Student: The target is RNA-binding S4 from Bacteroidota: MLEFELTEDYIELIKLLKVLQIAENGAMAKTLVENGEVVRNGEPESRKRAKIRKGEVIKVLGQTIKVI

The starting antibody Fv, with its heavy chain (HC) and light chain (LC) each numbered sequentially, is: VH: EVQLVESGPALVKPTQTLTLTCSFSGFSLSTSGMHVSWIRQPPGKALEWLALINVNSDDEYITYSSSLKTRLTISKDTSKSQVVLTMTNMDPVDTATYYCAREGTGSGHPIIGFDLWGRGTLVTVSS VL: QPVLTQPPSASGTPGQRVTISCSGSSSNIGLLFVSWYQQVPGTAPKLLIYGNNKRPSGVPDRFSGSKSATSASLAISGLQSEDEADYYCAALDLSGKIYRVFGGGTKLTVL

Predicted starting complex, target first:
Amino acid sequence: MLEFELTEDYIELIKLLKVLQIAENGAMAKTLVENGEVVRNGEPESRKRAKIRKGEVIKVLGQTIKVI
Amino acid sequence: EVQLVESGPALVKPTQTLTLTCSFSGFSLSTSGMHVSWIRQPPGKALEWLALINVNSDDEYITYSSSLKTRLTISKDTSKSQVVLTMTNMDPVDTATYYCAREGTGSGHPIIGFDLWGRGTLVTVSS
Amino acid sequence: QPVLTQPPSASGTPGQRVTISCSGSSSNIGLLFVSWYQQVPGTAPKLLIYGNNKRPSGVPDRFSGSKSATSASLAISGLQSEDEADYYCAALDLSGKIYRVFGGGTKLTVL
């Protein structure tokens, strides 16, 4: 499980994937989200601009991210 | 010492089912984000990825080669530090060296690449 | 036909810079990470490059990776005789569920 420490109110999903280097760039991050490869709190998330907040769990490419 | 070791039969007859075991040691199974893949290489030919399973995770993440998925099953036994590949209906064209390989040594960055390989095991399919 | 296309062979003389290309598509190299492997005959492959351009510990800095559009390139500078090997590119592919694909390999000869 990867942990991401959130220092702001939220982080946009596409930025989270880039900051953790799960996605190389915005185009890759966008494609992963739009293709249904991202699971947010147990449900597929298709919104690339989704606002991710503390306590949320993101799963993508076999990785689990806990936002703390 | 960190190791992956493939085991299984060296000779299989056509139509038989191949079962291969990848045993791993020397790295923590509590590390998240780690996957094991099976990759094969026919003599003198290119590498071909077969299947992937996550290890040491609270859920299951499995992917298969699209061209071979109906013949492949991958599973894990974390108590034995093993990953098992089963391939049905073997044919002489499936003669290859079969490797297991690790991907993802997460210390804050996922590694998308096979950073540790077993020595491989040659499987010959012949009557 | 492999999903990723590499030239079947390449050559150079000691000290030269050699590049090996890997041509893919928008469903793999165009959007997803590339890795490169060196395979000395009779041995298992060894990771040279991951994440398009990153070297794992122990890989000399004369090996470098890059990508542009749907193609990737491995560069070997200061070519040495021990660099004679087969080289494979690999990528994630998104044309179905995400899976891995390898190139057909490039046999590098050091003249």

Tutor: Every structure and binding outcome here is a computed prediction, with nothing measured in an assay.

Student: The first trial is HC Y61M. Tyr61, in CDR-H2, rests against target Leu61 and Gly62. Would the replacement help or hurt the interaction?

Tutor: Hurt, by the prediction, so the starting sequence remains the working design. The complex can't be modelled with confidence, leaving the new contacts unknown. Perhaps a flat ring covers that target loop better than flexible methionine can.

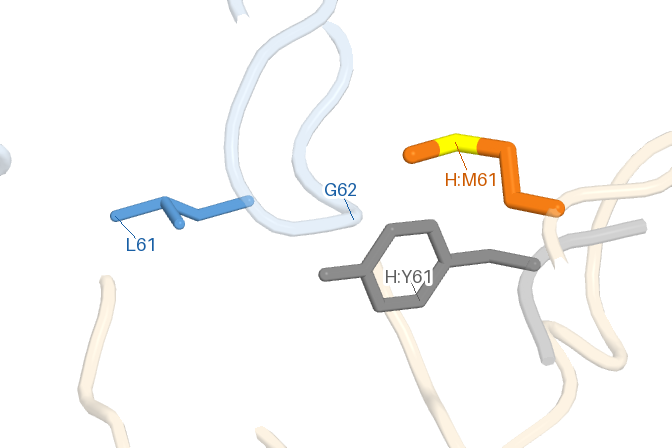
HC Y61M beside target Leu61 and Gly62, with the old side chain gray, the new one orange and target residues blue. Throughout, dashed lines are the polar contacts of just the one model drawn; a bond that most other predictions lack is treated as absent in the text.

Student: Next is HC G33E+H35L+H109R. In CDR-H1, Gly33 hydrogen-bonds through its backbone to target Gln63, and His35 touches target Gly62. In CDR-H3, His109 lies against target Gln21. Is the combination harmful or helpful?

Tutor: Very helpful, the prediction says, and it becomes the working design. HC Glu33 contacts target Gln63 and hydrogen-bonds to both the backbone and side chain of target Thr64. HC Leu35 still touches target Gly62, HC Arg109 grazes target Leu2, and HC Asp58 gains a salt bridge to target Lys59. The added polar bonds are a plausible cause, but this trial can't divide the credit.

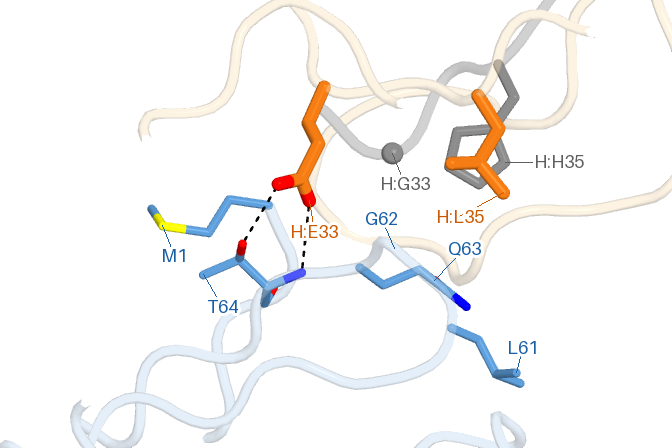
HC G33E+H35L with target Met1 and Leu61 through Thr64.

Student: Consider HC E33V+G108W+P110Q. Glu33 holds target Thr64. In CDR-H3, Gly108 brushes target Leu2, and Pro110 sits against target Leu2, Ile22 and Gln63. Does this hurt binding?

Tutor: Yes, predicted binding falls sharply, and the set is dropped. HC Val33 keeps only target Gln63, HC Trp108 finds no steady partner, and HC Gln110 just skims target Leu20 and Gln21. HC Asp58 and Asp59 also lose contacts with target Lys59. Hydrogen bonds and nonpolar packing go together, so no single replacement can be blamed.

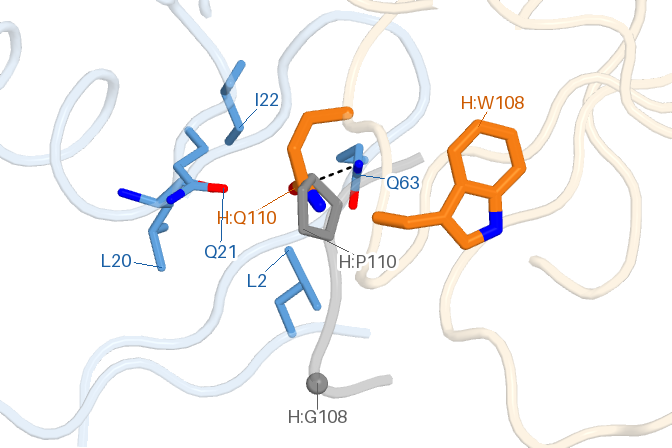
HC P110Q+G108W with target Leu2, Leu20, Gln21, Ile22 and Gln63.

Student: In CDR-L1, LC Leu31 touches Ala27 and Thr31 on a target helix. Should I expect LC L31F to leave binding intact, or change it?

Tutor: Expect a change for the worse, so leucine stays. LC Phe31 keeps target Ala27, but both it and LC Leu94 lose target Thr31. The rigid ring may fit the helix surface less closely.

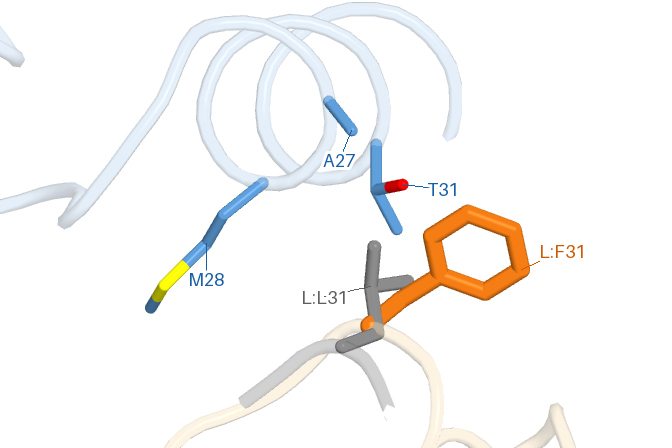
LC L31F with target Ala27, Met28 and Thr31.

Student: HC Ser57, in CDR-H2, hydrogen-bonds to target Lys59. What's the likely effect of HC S57G?

Tutor: Likely a loss in binding, so serine stays. Glycine makes no steady contact, HC Asp58 and Asp59 lose contacts with target Lys59, and LC Leu31 leaves target Ala27. The serine may help arrange its acidic neighbours around the lysine.

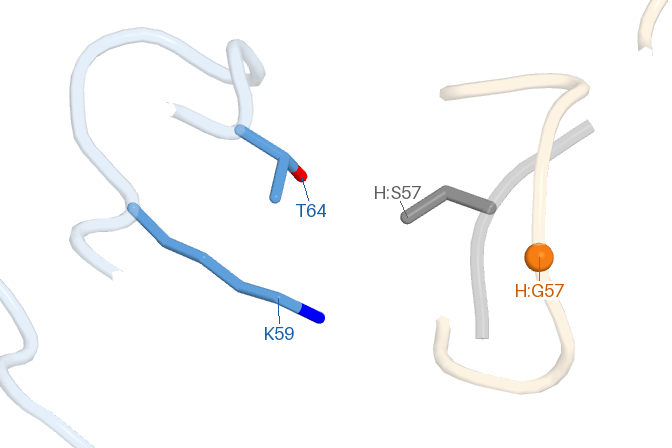
HC S57G with target Lys59 and Thr64.

Student: Would HC S57D, replacing that same hydrogen-bonding serine, help or hurt?

Tutor: It's predicted to hurt badly, and isn't kept. HC Asp57 forms a salt bridge with target Lys59 and hydrogen-bonds to target Thr64. However, HC Glu33 loses its bond to the Thr64 side chain, picking up the backbone of target Met1. A third consecutive aspartate may crowd negative charge and compete with the glutamate. Small, neutral serine seems to suit this spot.

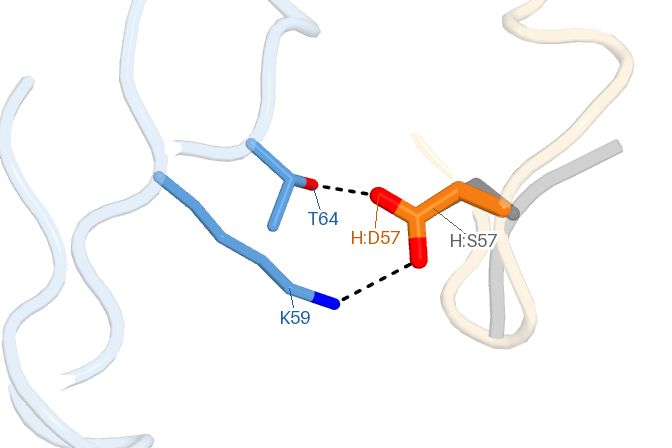
HC S57D with target Lys59 and Thr64.

Student: HC Thr105, in CDR-H3, has no steady contact with the target. Is HC T105Q harmful or helpful?

Tutor: Helpful, according to the prediction, and it joins the working design. HC Gln105 lies against target Leu2 and hydrogen-bonds to target Gln63. Its longer side chain probably spans a gap that threonine can't.

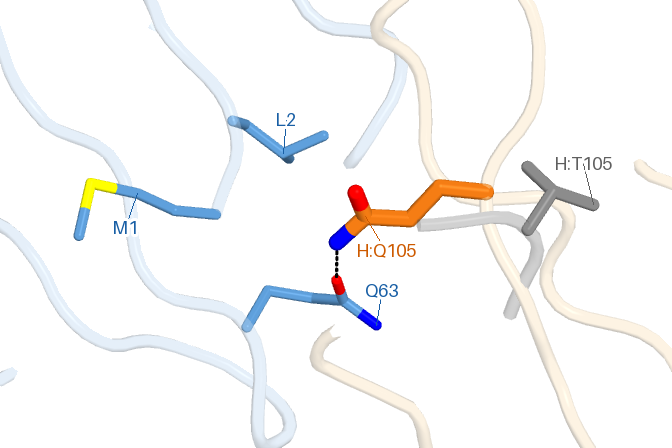
HC T105Q with target Met1, Leu2 and Gln63.

Student: Now HC E33R, at the glutamate that hydrogen-bonds to target Thr64. Does it hurt binding?

Tutor: Yes, heavily in the prediction, so glutamate stays. HC Arg33 bonds to the backbone of target Leu61 and touches target Gln63, abandoning Thr64. HC Ser32 gains target Met1, but HC Gln105 loses both partners and HC Pro110 loses target Leu2. Arginine donates hydrogen bonds where glutamate accepts them, which probably makes it a poor substitute here.

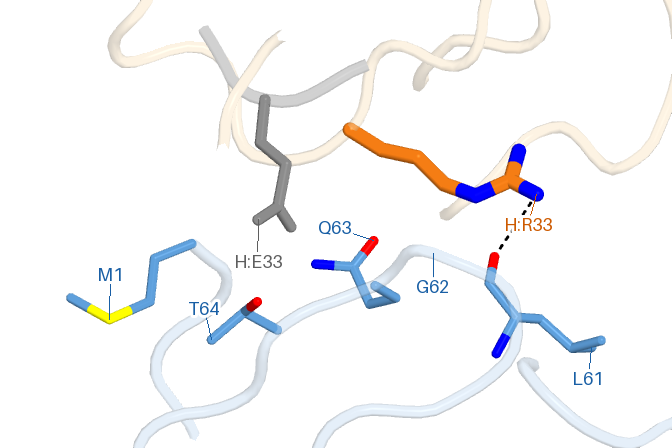
HC E33R with target Met1 and Leu61 through Thr64.

Student: HC Asn54, in CDR-H2, only grazes target Gly62. Should I expect HC N54Y to leave binding intact, or change it?

Tutor: Expect a large change for the worse, so it's set aside. HC Tyr54 covers target Gly62 and hydrogen-bonds to target Thr64, and new contacts form with target Asn35, Glu37 and Leu61. But HC Tyr61 leaves target Leu61 and Gly62, and HC Glu33 loses the Thr64 backbone. The bulky ring seems to make its contacts by displacing more valuable ones.

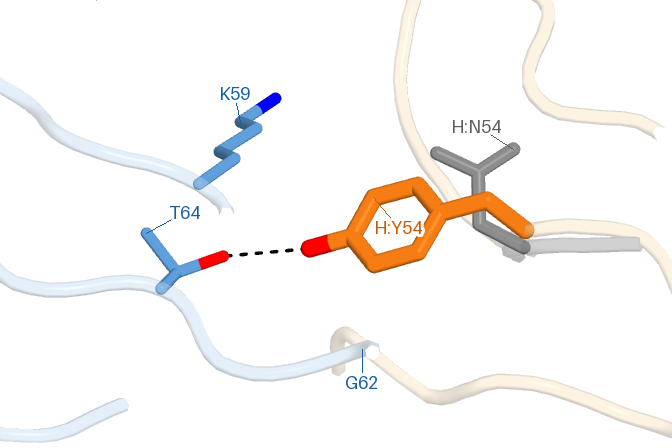
HC N54Y with target Lys59, Gly62 and Thr64, the old binder overlaid on the new pose.

Student: Take HC E33D+Y61D+I112V. Glu33 bonds to target Thr64, Tyr61 covers target Leu61 and Gly62, and Ile112, in CDR-H3, lightly touches target Gln21 and Ile22. What's the likely effect?

Tutor: Likely a severe loss, and none is kept. The modelled complex is too uncertain to read contacts from. Shortening the glutamate and swapping a ring for a charge could both matter, but the effects can't be separated.

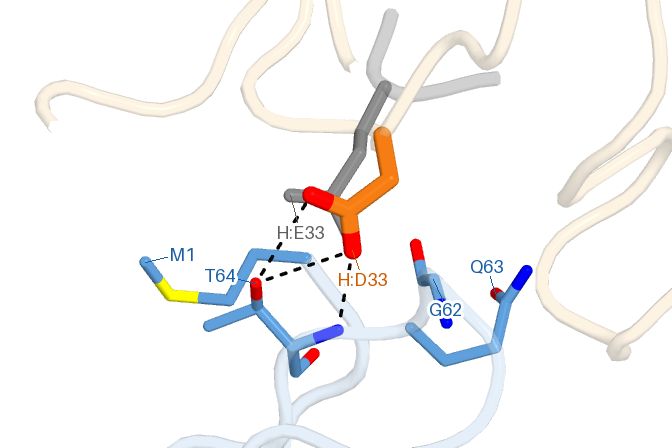
HC E33D with target Met1, Gly62, Gln63 and Thr64.

Student: Then HC E33G+L35H+R109T. Glu33 holds target Thr64, Leu35 touches target Gly62, and Arg109 now lies against target Leu20 and Gln21. Would this help or hurt?

Tutor: Hurt, and greatly, in the prediction; the working design stands. HC Gly33 and His35, both starting residues, bond to target Gln63 and the target Leu61 backbone respectively. HC Thr109 hardly reaches target Gln21, and HC Gln105 loses its contacts. Giving up target Thr64 may contribute, though three things changed at once.

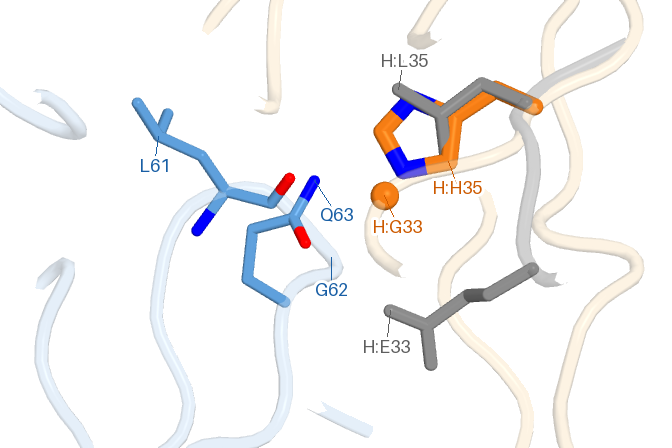
HC E33G+L35H with target Leu61, Gly62 and Gln63, the old binder overlaid on the new pose.

Student: Is HC Y61H, at the tyrosine covering target Leu61 and Gly62, harmful or helpful?

Tutor: Very harmful, as modelled, so tyrosine stays. HC His61 has no steady contact, although LC Leu92 gains target Leu61. HC Glu33 turns toward a salt bridge with target Lys59 and loses the target Thr64 backbone. Taken with methionine, this suggests the site needs a large ring, and histidine's is too small or polar.

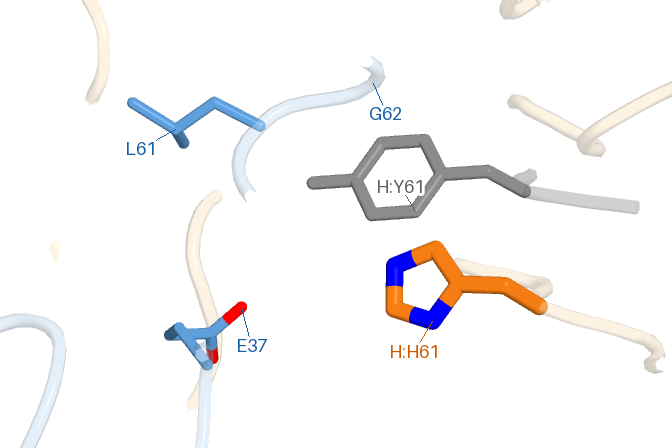
HC Y61H with target Glu37, Leu61 and Gly62.

Student: HC Gly108 is just within reach of target Leu2 and Leu20. Does HC G108V hurt binding?

Tutor: Yes, the predicted loss is large, and glycine stays. HC Val108 makes no lasting contact, and HC Gln105 slips off target Leu2. Valine branches right beside the backbone, which might distort the loop; the contacts alone explain little.

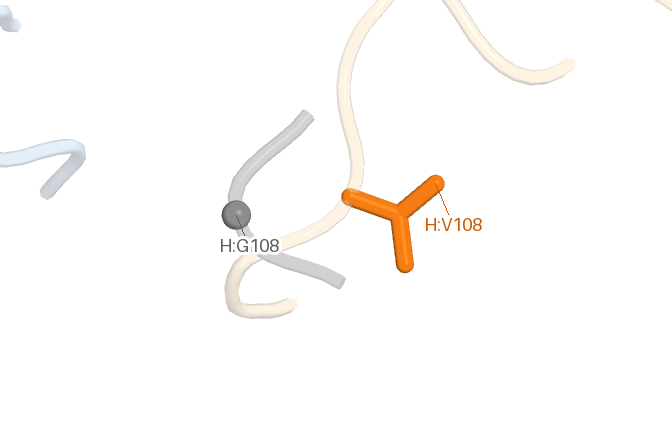
HC G108V, the old binder overlaid on the new pose, with no target residue close enough to draw.

Student: Should I expect HC E33F, replacing the glutamate bonded to target Thr64, to leave binding intact, or change it?

Tutor: Expect it to be much worse, so it's discarded. HC Phe33 finds no stable partner, and HC Gln105 loses its bond to target Gln63. Like arginine, phenylalanine lacks an accepting carboxylate, which strengthens the case that the Thr64 bonds matter.

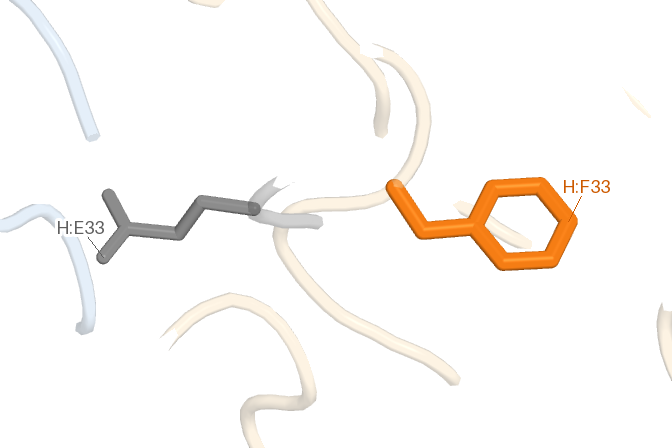
HC E33F, the old binder overlaid on the new pose, with no target residue close enough to draw.

Student: LC Leu94, in CDR-L3, brushes target Thr31 and Asn35. What's the likely effect of LC L94D?

Tutor: Likely no real change, and leucine is retained. LC Asp94 hydrogen-bonds to target Asn35, while LC Leu31 gains target Met28 and LC Ile98 gains target Leu32. Those gains may only repay the cost of drawing a charge out of water.

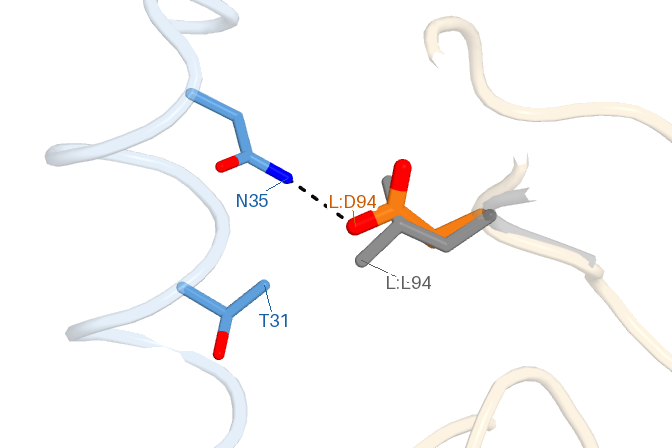
LC L94D with target Thr31 and Asn35.

Student: LC Leu32, in CDR-L1, rests on target Met28. Would LC L32T help or hurt?

Tutor: Help, the prediction says, and it enters the working design. LC Thr32 still touches target Met28, and the contact changes are in CDR-H3. HC Ile111 settles against target Gln63 and bonds to it through its own backbone, while HC Pro110 trades target Ile22 for Gln21. HC Gln105 loses its Gln63 bond, and HC Arg109 leaves Gln21. The smaller residue may let the Fv seat differently, though that link is indirect.

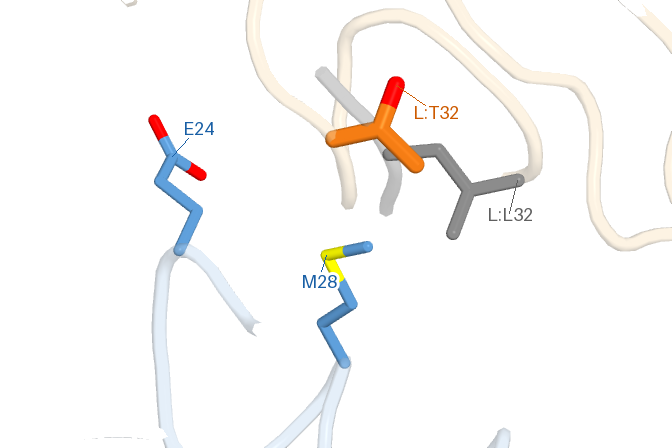
LC L32T with target Glu24 and Met28.

Student: HC Gly108 now skims only target Leu2. Is HC G108L harmful or helpful?

Tutor: Neither, as far as the prediction shows, so glycine stays. HC Leu108 has no steady contact. HC Ile111 gains target Leu61 but loses its bond to target Gln63, and HC Pro110 loses target Gln21. So glycine isn't essential. Leucine branches farther out than valine and may be easier to accommodate, although the working design also differs between those trials.

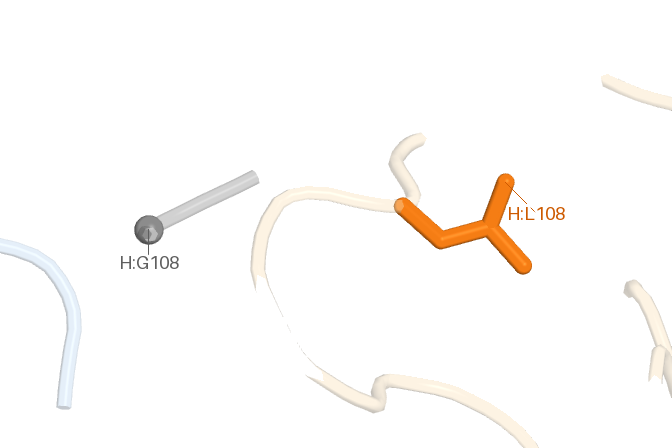
HC G108L, the old binder overlaid on the new pose, with no target residue close enough to draw.

Student: Which design comes out best overall?

Tutor: The one carrying HC G33E+H35L+T105Q+H109R and LC L32T. Its interface is confidently modelled, and its predicted binding is far better than the start's: VH: EVQLVESGPALVKPTQTLTLTCSFSGFSLSTSEMLVSWIRQPPGKALEWLALINVNSDDEYITYSSSLKTRLTISKDTSKSQVVLTMTNMDPVDTATYYCAREGQGSGRPIIGFDLWGRGTLVTVSS VL: QPVLTQPPSASGTPGQRVTISCSGSSSNIGLTFVSWYQQVPGTAPKLLIYGNNKRPSGVPDRFSGSKSATSASLAISGLQSEDEADYYCAALDLSGKIYRVFGGGTKLTVL

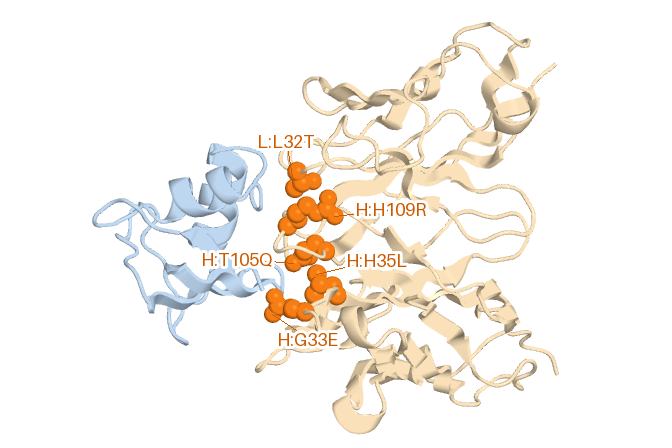
The final complex, target pale blue and binder pale orange, with side chains that differ from the start as orange spheres.

Student: What does this target want from a binder?

Tutor: The predictions favor a close hold on the target stretch from Lys59 to Thr64. That means glutamate at HC 33 to accept hydrogen bonds from Thr64, tyrosine at HC 61 over Leu61 and Gly62, and serine at HC 57 beside the aspartates at HC 58 and 59 that pair with Lys59. HC Leu35 and LC Leu92 and Ile98 add nonpolar contact around Leu61 and Gly62.

In CDR-H3, Pro110 meets target Leu2 and Gln21, and Ile111 holds target Gln63. Glutamine is favored at HC 105, though its contacts don't persist in the final model. Along the target helix, the predictions prefer leucine to phenylalanine at LC 31 and threonine to leucine at LC 32, while LC 94 tolerates aspartate. LC Phe33, Asn52, Lys54 and Lys67 engage the target loop from Gln21 to Glu24, but were never varied.

The predictions argue against arginine or phenylalanine at HC 33, methionine or histidine at HC 61, a bulky ring at HC 54, glycine or aspartate at HC 57, and valine at HC 108. Above all, they disfavor new contacts that come at the expense of the hold on target Leu61, Gly62 and Thr64.